# Mutating a minibinder against a Streptomyces RICIN domain-containing protein

The target was a RICIN domain-containing protein from Streptomyces, possibly a single domain of it: MEPSGDPVAKAAEVQGALPAPAATGPVTGSGGRCVDVTGGSSADGTALQLHPCNGTPAQAWTVPGDGTLRAYGKCMDVRGGAVADGTVVQLYQCNGTPAQAWTPLPDRTLRNVKSGRCLHAEGGSADGAKLLIRACTAGAEQQWKLPG

The starting design was a 93-residue minibinder: ESALERRARLPIKFYENGANHYRRALRKLERGEEDDDEFGYTYDELEEEIEITIRIVNRLIRKYRRLGAPRRLIRRLYRLRRRLRRLLRRVNQ

Predicted starting complex, target first:
Amino acid sequence: MEPSGDPVAKAAEVQGALPAPAATGPVTGSGGRCVDVTGGSSADGTALQLHPCNGTPAQAWTVPGDGTLRAYGKCMDVRGGAVADGTVVQLYQCNGTPAQAWTPLPDRTLRNVKSGRCLHAEGGSADGAKLLIRACTAGAEQQWKLPG
Amino acid sequence: ESALERRARLPIKFYENGANHYRRALRKLERGEEDDDEFGYTYDELEEEIEITIRIVNRLIRKYRRLGAPRRLIRRLYRLRRRLRRLLRRVNQ
Repeated sequence: MEPSGDPVAKAAEVQGALPAPAATGPVTGSGGRCVDVTGGSSADGTALQLHPCNGTPAQAWTVPGDGTLRAYGKCMDVRGGAVADGTVVQLYQCNGTPAQAWTPLPDRTLRNVKSGRCLHAEGGSADGAKLLIRACTAGAEQQWKLPG
Repeated sequence: ESALERRARLPIKFYENGANHYRRALRKLERGEEDDDEFGYTYDELEEEIEITIRIVNRLIRKYRRLGAPRRLIRRLYRLRRRLRRLLRRVNQ
């Protein structure tokens, strides 16, 4: 057991670490545009893109607190569980693997747990820019704001 | 059930589903069934995935022990880690 015996410090640690309720809303990135499930298709393997924010279910992401980002009840996923630079990010049935786990960092990047690479908008702020993983640079193409 | 308890159950459940996923993948490999869908692991790929998941589970154990989570949830995480370690040993056979 690692926690200190100080009851005030223990109470503050527990209180300050209580999870926020799950949030649902847009994930916004470069140019203020939204992460979008291409064509509004909930099929496994559907690529993700940047798109003007439009308030549709294709841009409604739930952050439940388990490390996933979910749309249509499915997970933001690195295709094939690959780790290579440039691997496509897609919608896929949640399967409990680290390819579907994402860490938001203080520099506003989203780091994929399996690959250690960051969510990246290929081609910058263009509409329809494909989302993929790339080495983390914290550049404009890797700046994300989660809902909540 | 407390708010901490409800939130802690979420990543535990997620990675329990992961262990099920790895078990199915390993059974395919043991039968010599390879295919090219997203769940078509090689033994090396499956080994790596399970090792990463064990590291994540270790972090969750440390986090929720520090936060004072009930012993029932901590035991659930230990059981998950044991399942993953058992799968890893089979992969390395």

The site combined strands and loops of the target. From the binder's first helix, Arg7 and Pro11 reached target Pro19, Ala20, Pro64 and Asp66, while Phe14, His21 and Tyr22 lay against Thr68 and the Asn95–Thr97 stretch. Binder loop residues Glu38 and Phe39 met target Tyr92. From the second helix, Glu49, Ile52 and Ile56 covered target Pro98, Val113 and Lys114.

All structures and binding outcomes here were computed, and none was measured. Each mutant was built on, and compared with, the best design up to that point, called the reference.

## R7Y+L10I

With R7Y+L10I applied, predicted binding was greatly reduced. Binder Arg7 had packed against target Pro19 and hydrogen-bonded to the backbone of Ala20 and Pro64, while Leu10 had grazed Pro64 and Asp66. The mutant could not be placed reliably on the target. Tyrosine lacks arginine's flexible reach, and isoleucine branches closer to the backbone than leucine, so either mutation could have been responsible.

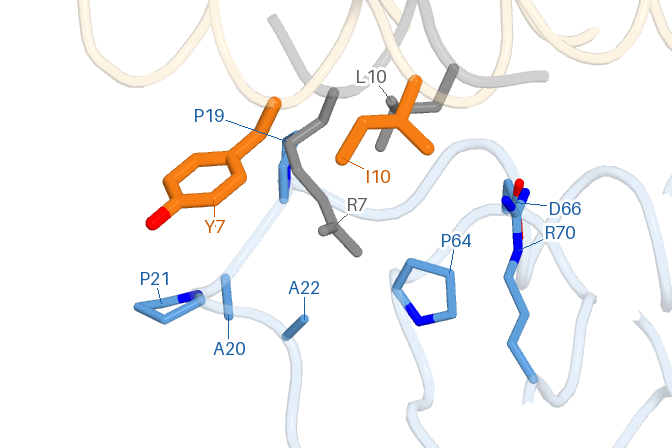
R7Y+L10I near target Pro19, Ala20, Pro64 and Asp66, with old side chains in gray, new ones in orange and target residues in blue. The close-ups each come from a single predicted structure, whose polar contacts are dashed; the discussion ignores those that don't recur across predictions.

## L10F

The L10F variant was predicted to be far less able to bind. Binder Leu10 had only brushed target Pro64 and Asp66, yet phenylalanine left no credible binding arrangement. A rigid ring may have been hard to accommodate beside this loop.

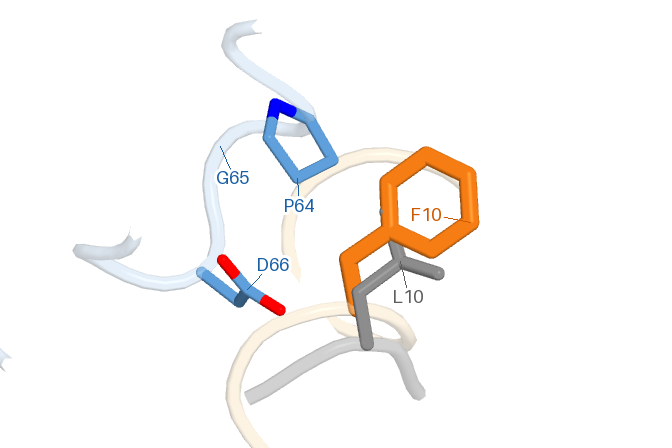
L10F beside target Pro64, Gly65 and Asp66.

## E49D

What E49D did to modelled binding was leave it about as it was. The shorter acid in the binder's second helix kept the salt bridge to target Lys114 but lost the packing on Pro98. The binder shifted, bringing its Leu10 against target Gly65. Glutamate's extra length appeared dispensable, and the reference stayed unchanged.

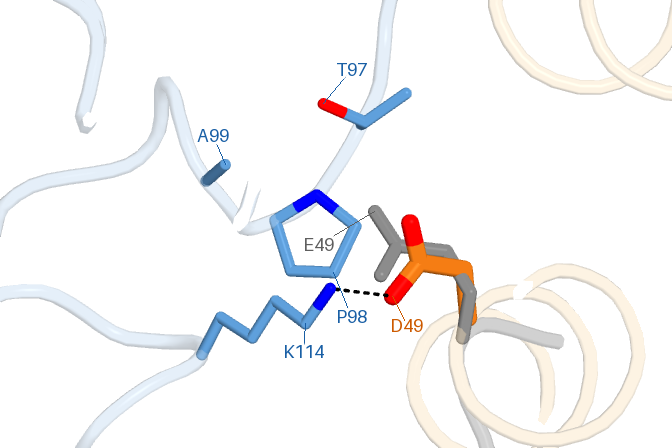
E49D near target Pro98 and Lys114.

## K13R

With K13R applied, predicted binding was enhanced. Neither lysine nor arginine at this first-helix position touched the target consistently. The binder did move, so that its Phe14 packed on target Gln100 and its Tyr15 packed against and hydrogen-bonded to target Gln15. Any benefit was probably indirect, and the contacts did not reveal how it arose. This mutant became the reference.

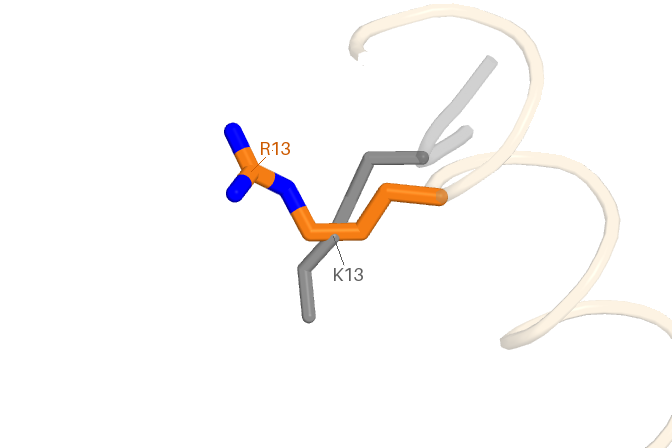
K13R, with no target residue close enough to be drawn.

## Y64F

The Y64F variant was expected to bind about as well as the reference. Binder position 64, in the second helix, had no lasting target contact with or without its hydroxyl. As the binder shifted, its Glu38 gained a hydrogen bond to target Tyr92 and its Tyr15 let go of target Gln15. The mutation was not kept.

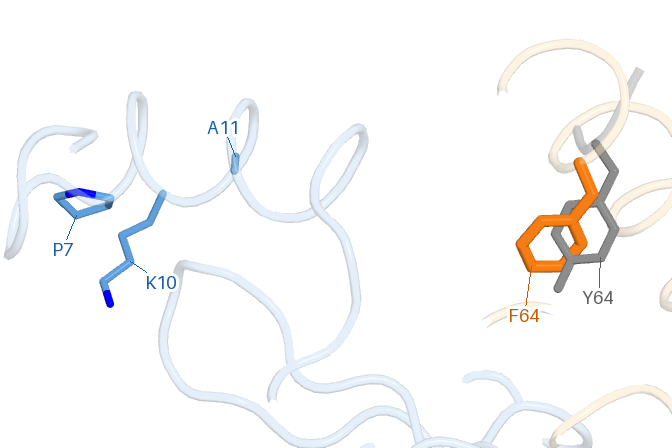
Y64F with target Pro7, Lys10 and Ala11.

## G18Y

G18Y sharply weakened computed binding. Binder Gly18, in the first helix, had lightly touched target Asn95 and Gly96, and with tyrosine there no dependable complex emerged. Having no side chain, glycine probably let the helix approach this loop more closely than a ring could allow.

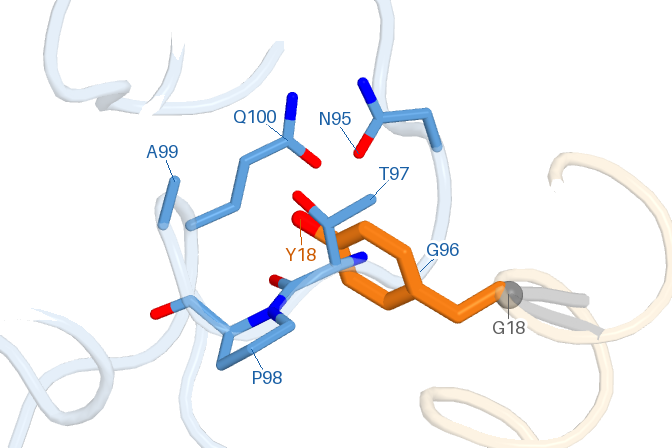
G18Y laid onto the earlier design's pose, beside target Asn95, Gly96 and Thr97.

## L10H

With L10H applied, predicted binding fell steeply. In the reference, binder Leu10 packed on target Gly65 and Asp66, whereas the histidine mutant found no convincing position. A polar ring fared as poorly as phenylalanine had, suggesting that shape mattered more than polarity.

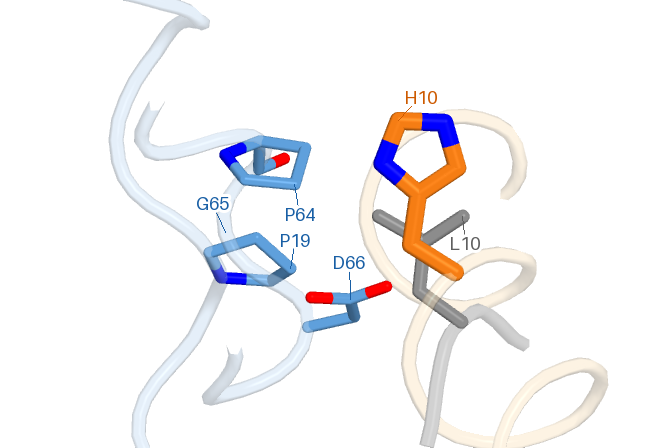
L10H near target Pro64, Gly65 and Asp66.

## P11K

The P11K variant was modelled as better able to bind. Lysine packed on target Asp66, as proline had. The binder shifted, its Arg6 meeting target Pro21 and its Tyr15 leaving target Gln15. Removing proline may have relaxed the first helix, and a positive charge could suit the nearby aspartate, although no salt bridge was seen. P11K joined K13R in the reference.

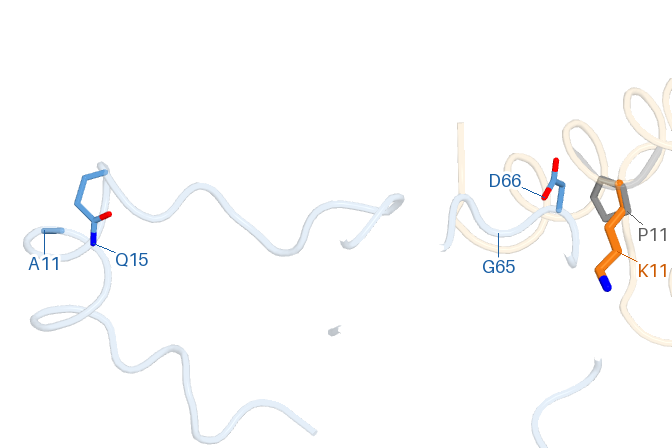
P11K near target Gly65 and Asp66.

## L10Y

L10Y weakened predicted binding. Binder Leu10 had packed on target Asp66, and tyrosine spread across Pro64, Gly65 and Asp66, so broader contact did not mean a better design. Every ring tried here fared worse than leucine, though the contacts did not explain why tyrosine was the least damaging.

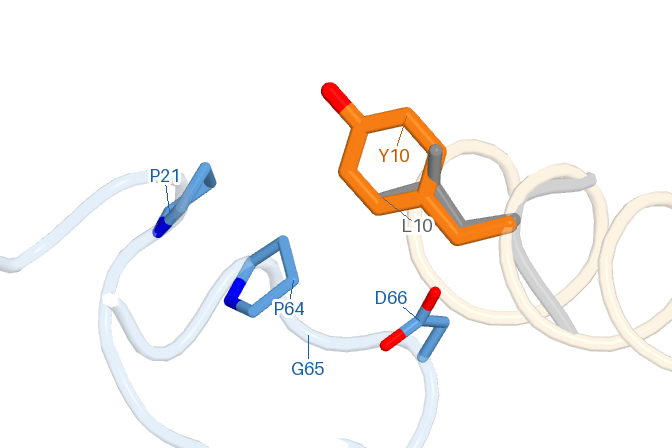
L10Y beside target Pro64, Gly65 and Asp66, with the old binder laid onto the new pose.

## F39Y

With F39Y applied, computed binding was roughly maintained. In the binder's loop, Phe39 had rested on target Gly80, while tyrosine packed on Tyr92 and hydrogen-bonded to Asp77. Binder Glu38 gained packing on target Arg79 and Gly80, but binder Arg6 lost target Pro21. These changes brought no clear net gain, and the reference stood.

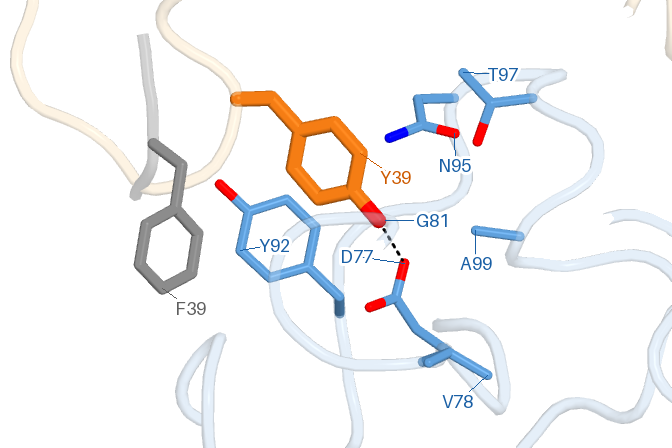
F39Y near target Asp77 and Tyr92.

## F14Y+F39Y

The F14Y+F39Y variant was predicted to bind better. Binder Phe14 had packed on target Thr68, Gly96, Thr97 and Gln100. Tyr14 packed on Asp66, Thr68, Gly96 and Thr97, and hydrogen-bonded to Gln100 and the Thr97 backbone. Binder Tyr39 extended phenylalanine's contact with target Gly80 to Asp77 and Tyr92, and hydrogen-bonded to Asp77, Gln90 and the Gly80 backbone.

Both patches offered polar partners for a hydroxyl at the tip of a ring. Since F39Y alone had been neutral, adding F14Y seemed to make the difference, though it may have depended on Tyr39. Both mutations entered the reference.

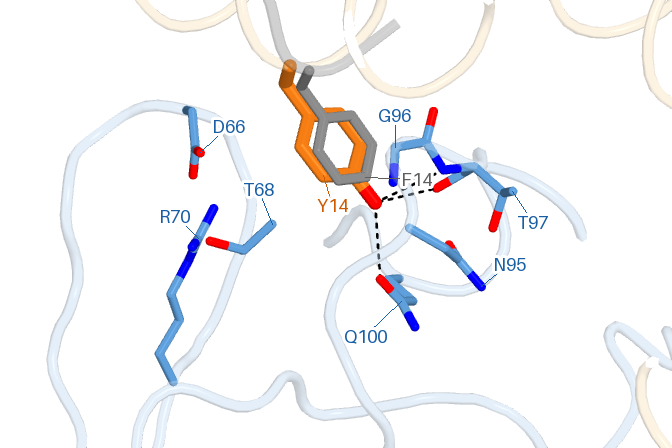
F14Y among target Asp66, Thr68, Gly96, Thr97 and Gln100.

## G18Q

What G18Q did to modelled binding was weaken it severely. Binder Gly18 had again been skimming target Asn95 and Gly96, and the mutant had no trustworthy placement. Flexible glutamine did no better than tyrosine, which pointed to a shortage of room.

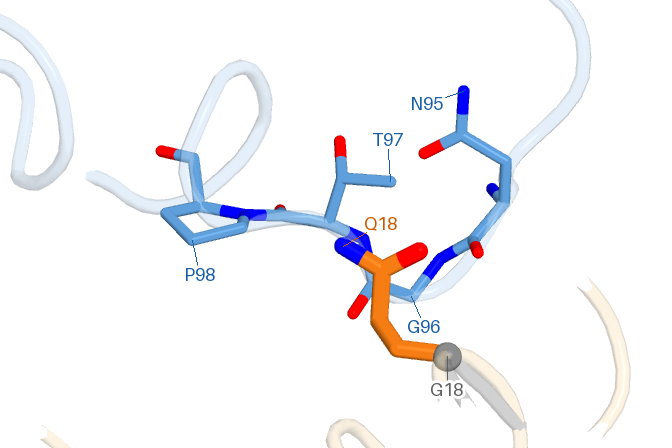
G18Q laid onto the earlier design's pose, beside target Asn95, Gly96 and Thr97.

## Y14W

With Y14W applied, predicted binding was reduced. Tryptophan kept the hydrogen bond to the target's Thr97 backbone and reached Cys75 and Cys94, but gave up the Gln100 hydrogen bond and the packing on Asp66 and Thr97. Binder Tyr15 replaced Ile52 against target Pro98, and binder Asp37 and Glu38 gained hydrogen bonds to target Tyr92 and the Gly80 backbone, respectively. These gains apparently did not make up for losing tyrosine's fit.

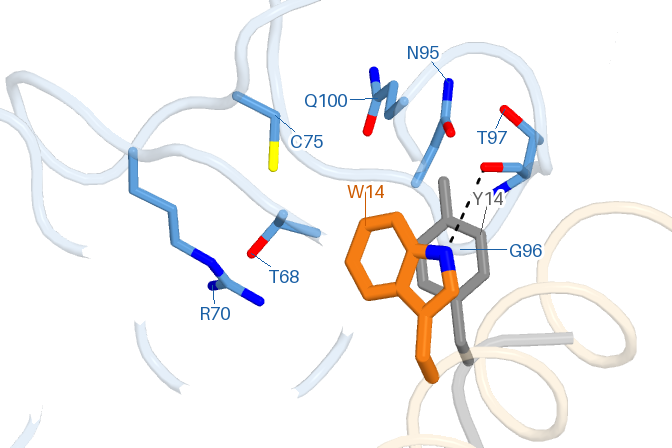
Y14W among target Thr68, Cys75, Gly96, Thr97 and Gln100.

## E49S

The E49S variant was expected to bind about equally well. Serine replaced the salt bridge to target Lys114 with a hydrogen bond, while binder Tyr15 and Tyr39 gained packing on target Pro98 and Gly81, respectively. Together with E49D, this suggested that a polar partner for the lysine sufficed, charged or not. The reference kept Glu49.

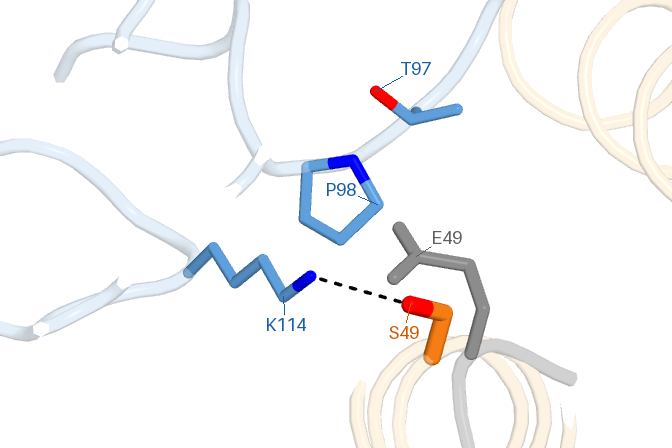
E49S near target Pro98 and Lys114.

## R7K+E38Y

R7K+E38Y left computed binding essentially unchanged. Binder Arg7 by now only grazed target Gly65, and lysine did the same. Binder Glu38 had hydrogen-bonded to target Gln90. Tyr38 kept that bond, added others to Asp77, Tyr92 and the Gly80 backbone, and packed on Arg79, Gly80, Gln90 and Tyr92. The contacts did not explain why this richer network brought no gain, and the mutations' separate effects were unknown. Neither was kept.

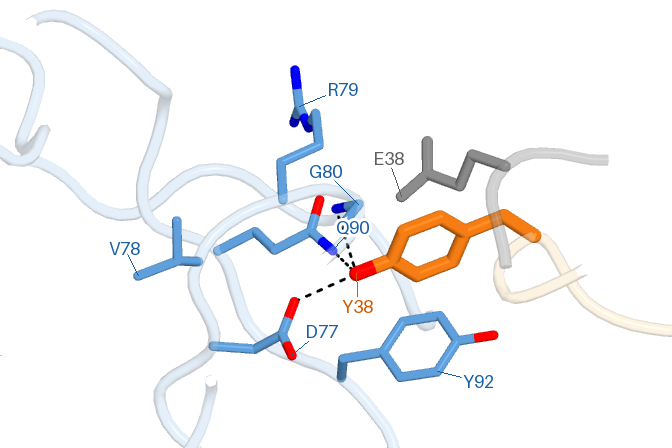
E38Y near target Asp77, Arg79, Gly80, Gln90 and Tyr92.

## Y14A+H21R

With Y14A+H21R applied, predicted binding was drastically reduced, and no reliable complex formed in the model. Alanine removed the ring and hydroxyl with which binder Tyr14 had engaged target Asp66, Thr68, Gly96, Thr97 and Gln100. Arginine replaced binder His21, which had packed on target Asn95. Losing the tyrosine was a plausible cause, but neither mutation was tested alone.

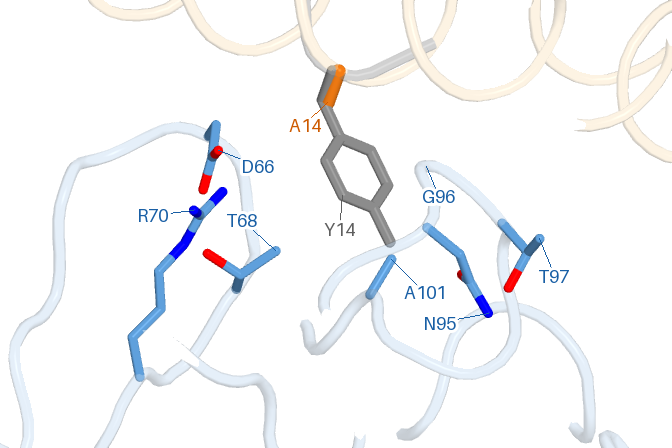
Y14A laid onto the earlier design's pose, near target Asp66, Thr68, Gly96 and Thr97.

## I52V

The I52V variant was modelled as about equally able to bind. In the binder's second helix, Ile52 had packed on target Pro98 and Lys114, and the smaller valine retained only Pro98. Nonpolar cover for the proline seemed to be enough, and the reference was unchanged.

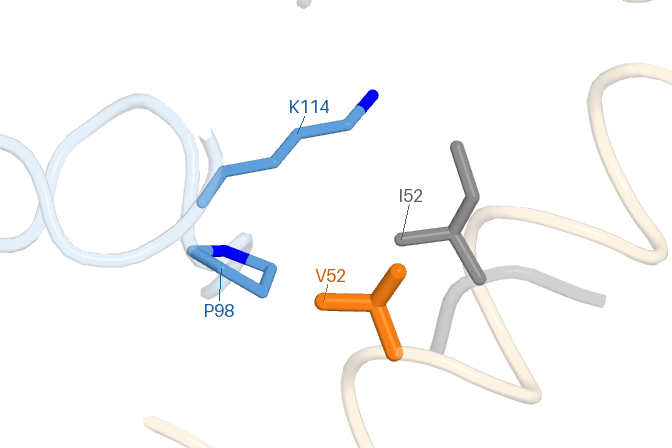
I52V beside target Pro98 and Lys114.

## The resulting design

The best design carried P11K+K13R+F14Y+F39Y. It was predicted to bind far better than the start, with a confidently modelled interface.

Its sequence was: ESALERRARLKIRYYENGANHYRRALRKLERGEEDDDEYGYTYDELEEEIEITIRIVNRLIRKYRRLGAPRRLIRRLYRLRRRLRRLLRRVNQ

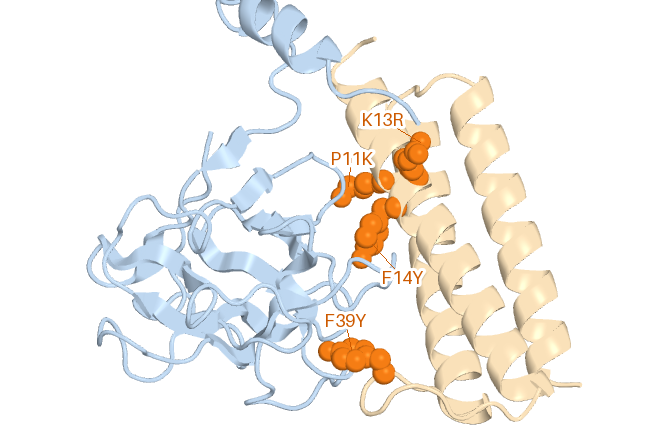
The whole final complex, with the target in pale blue, the binder in pale orange and side chains that differ from the start as orange spheres.

## What this target wants from a binder

On the binder's first helix, the predictions favored tyrosine at position 14, packing around target Thr68 and Gly96 and hydrogen-bonding to Gln100 and the Thr97 backbone. They favored leucine at 10 and lysine at 11 against target Asp66, glycine at 18 beside Asn95 and Gly96, and arginine at 13, which made no steady contact itself. Binder His21 and Tyr22 rested on target Asn95 and Thr97, but neither was varied alone.

In the binder's loop, Tyr39 suited the polar patch of target Asp77, Gln90 and Tyr92, although it improved the prediction only in company with Tyr14, and Glu38 hydrogen-bonded to Gln90. The second helix was more forgiving: glutamate, aspartate or serine at 49 could partner target Lys114, and isoleucine or valine at 52 could cover Pro98, alongside binder Ile56 on Pro98 and Val113.

The predictions argued against rings at binder position 10, bulky side chains at 18, tryptophan at 14, and the pairs R7Y+L10I and Y14A+H21R. Extra contacts alone did not reliably improve predicted binding, and positions that only brushed the target were among the least tolerant of change.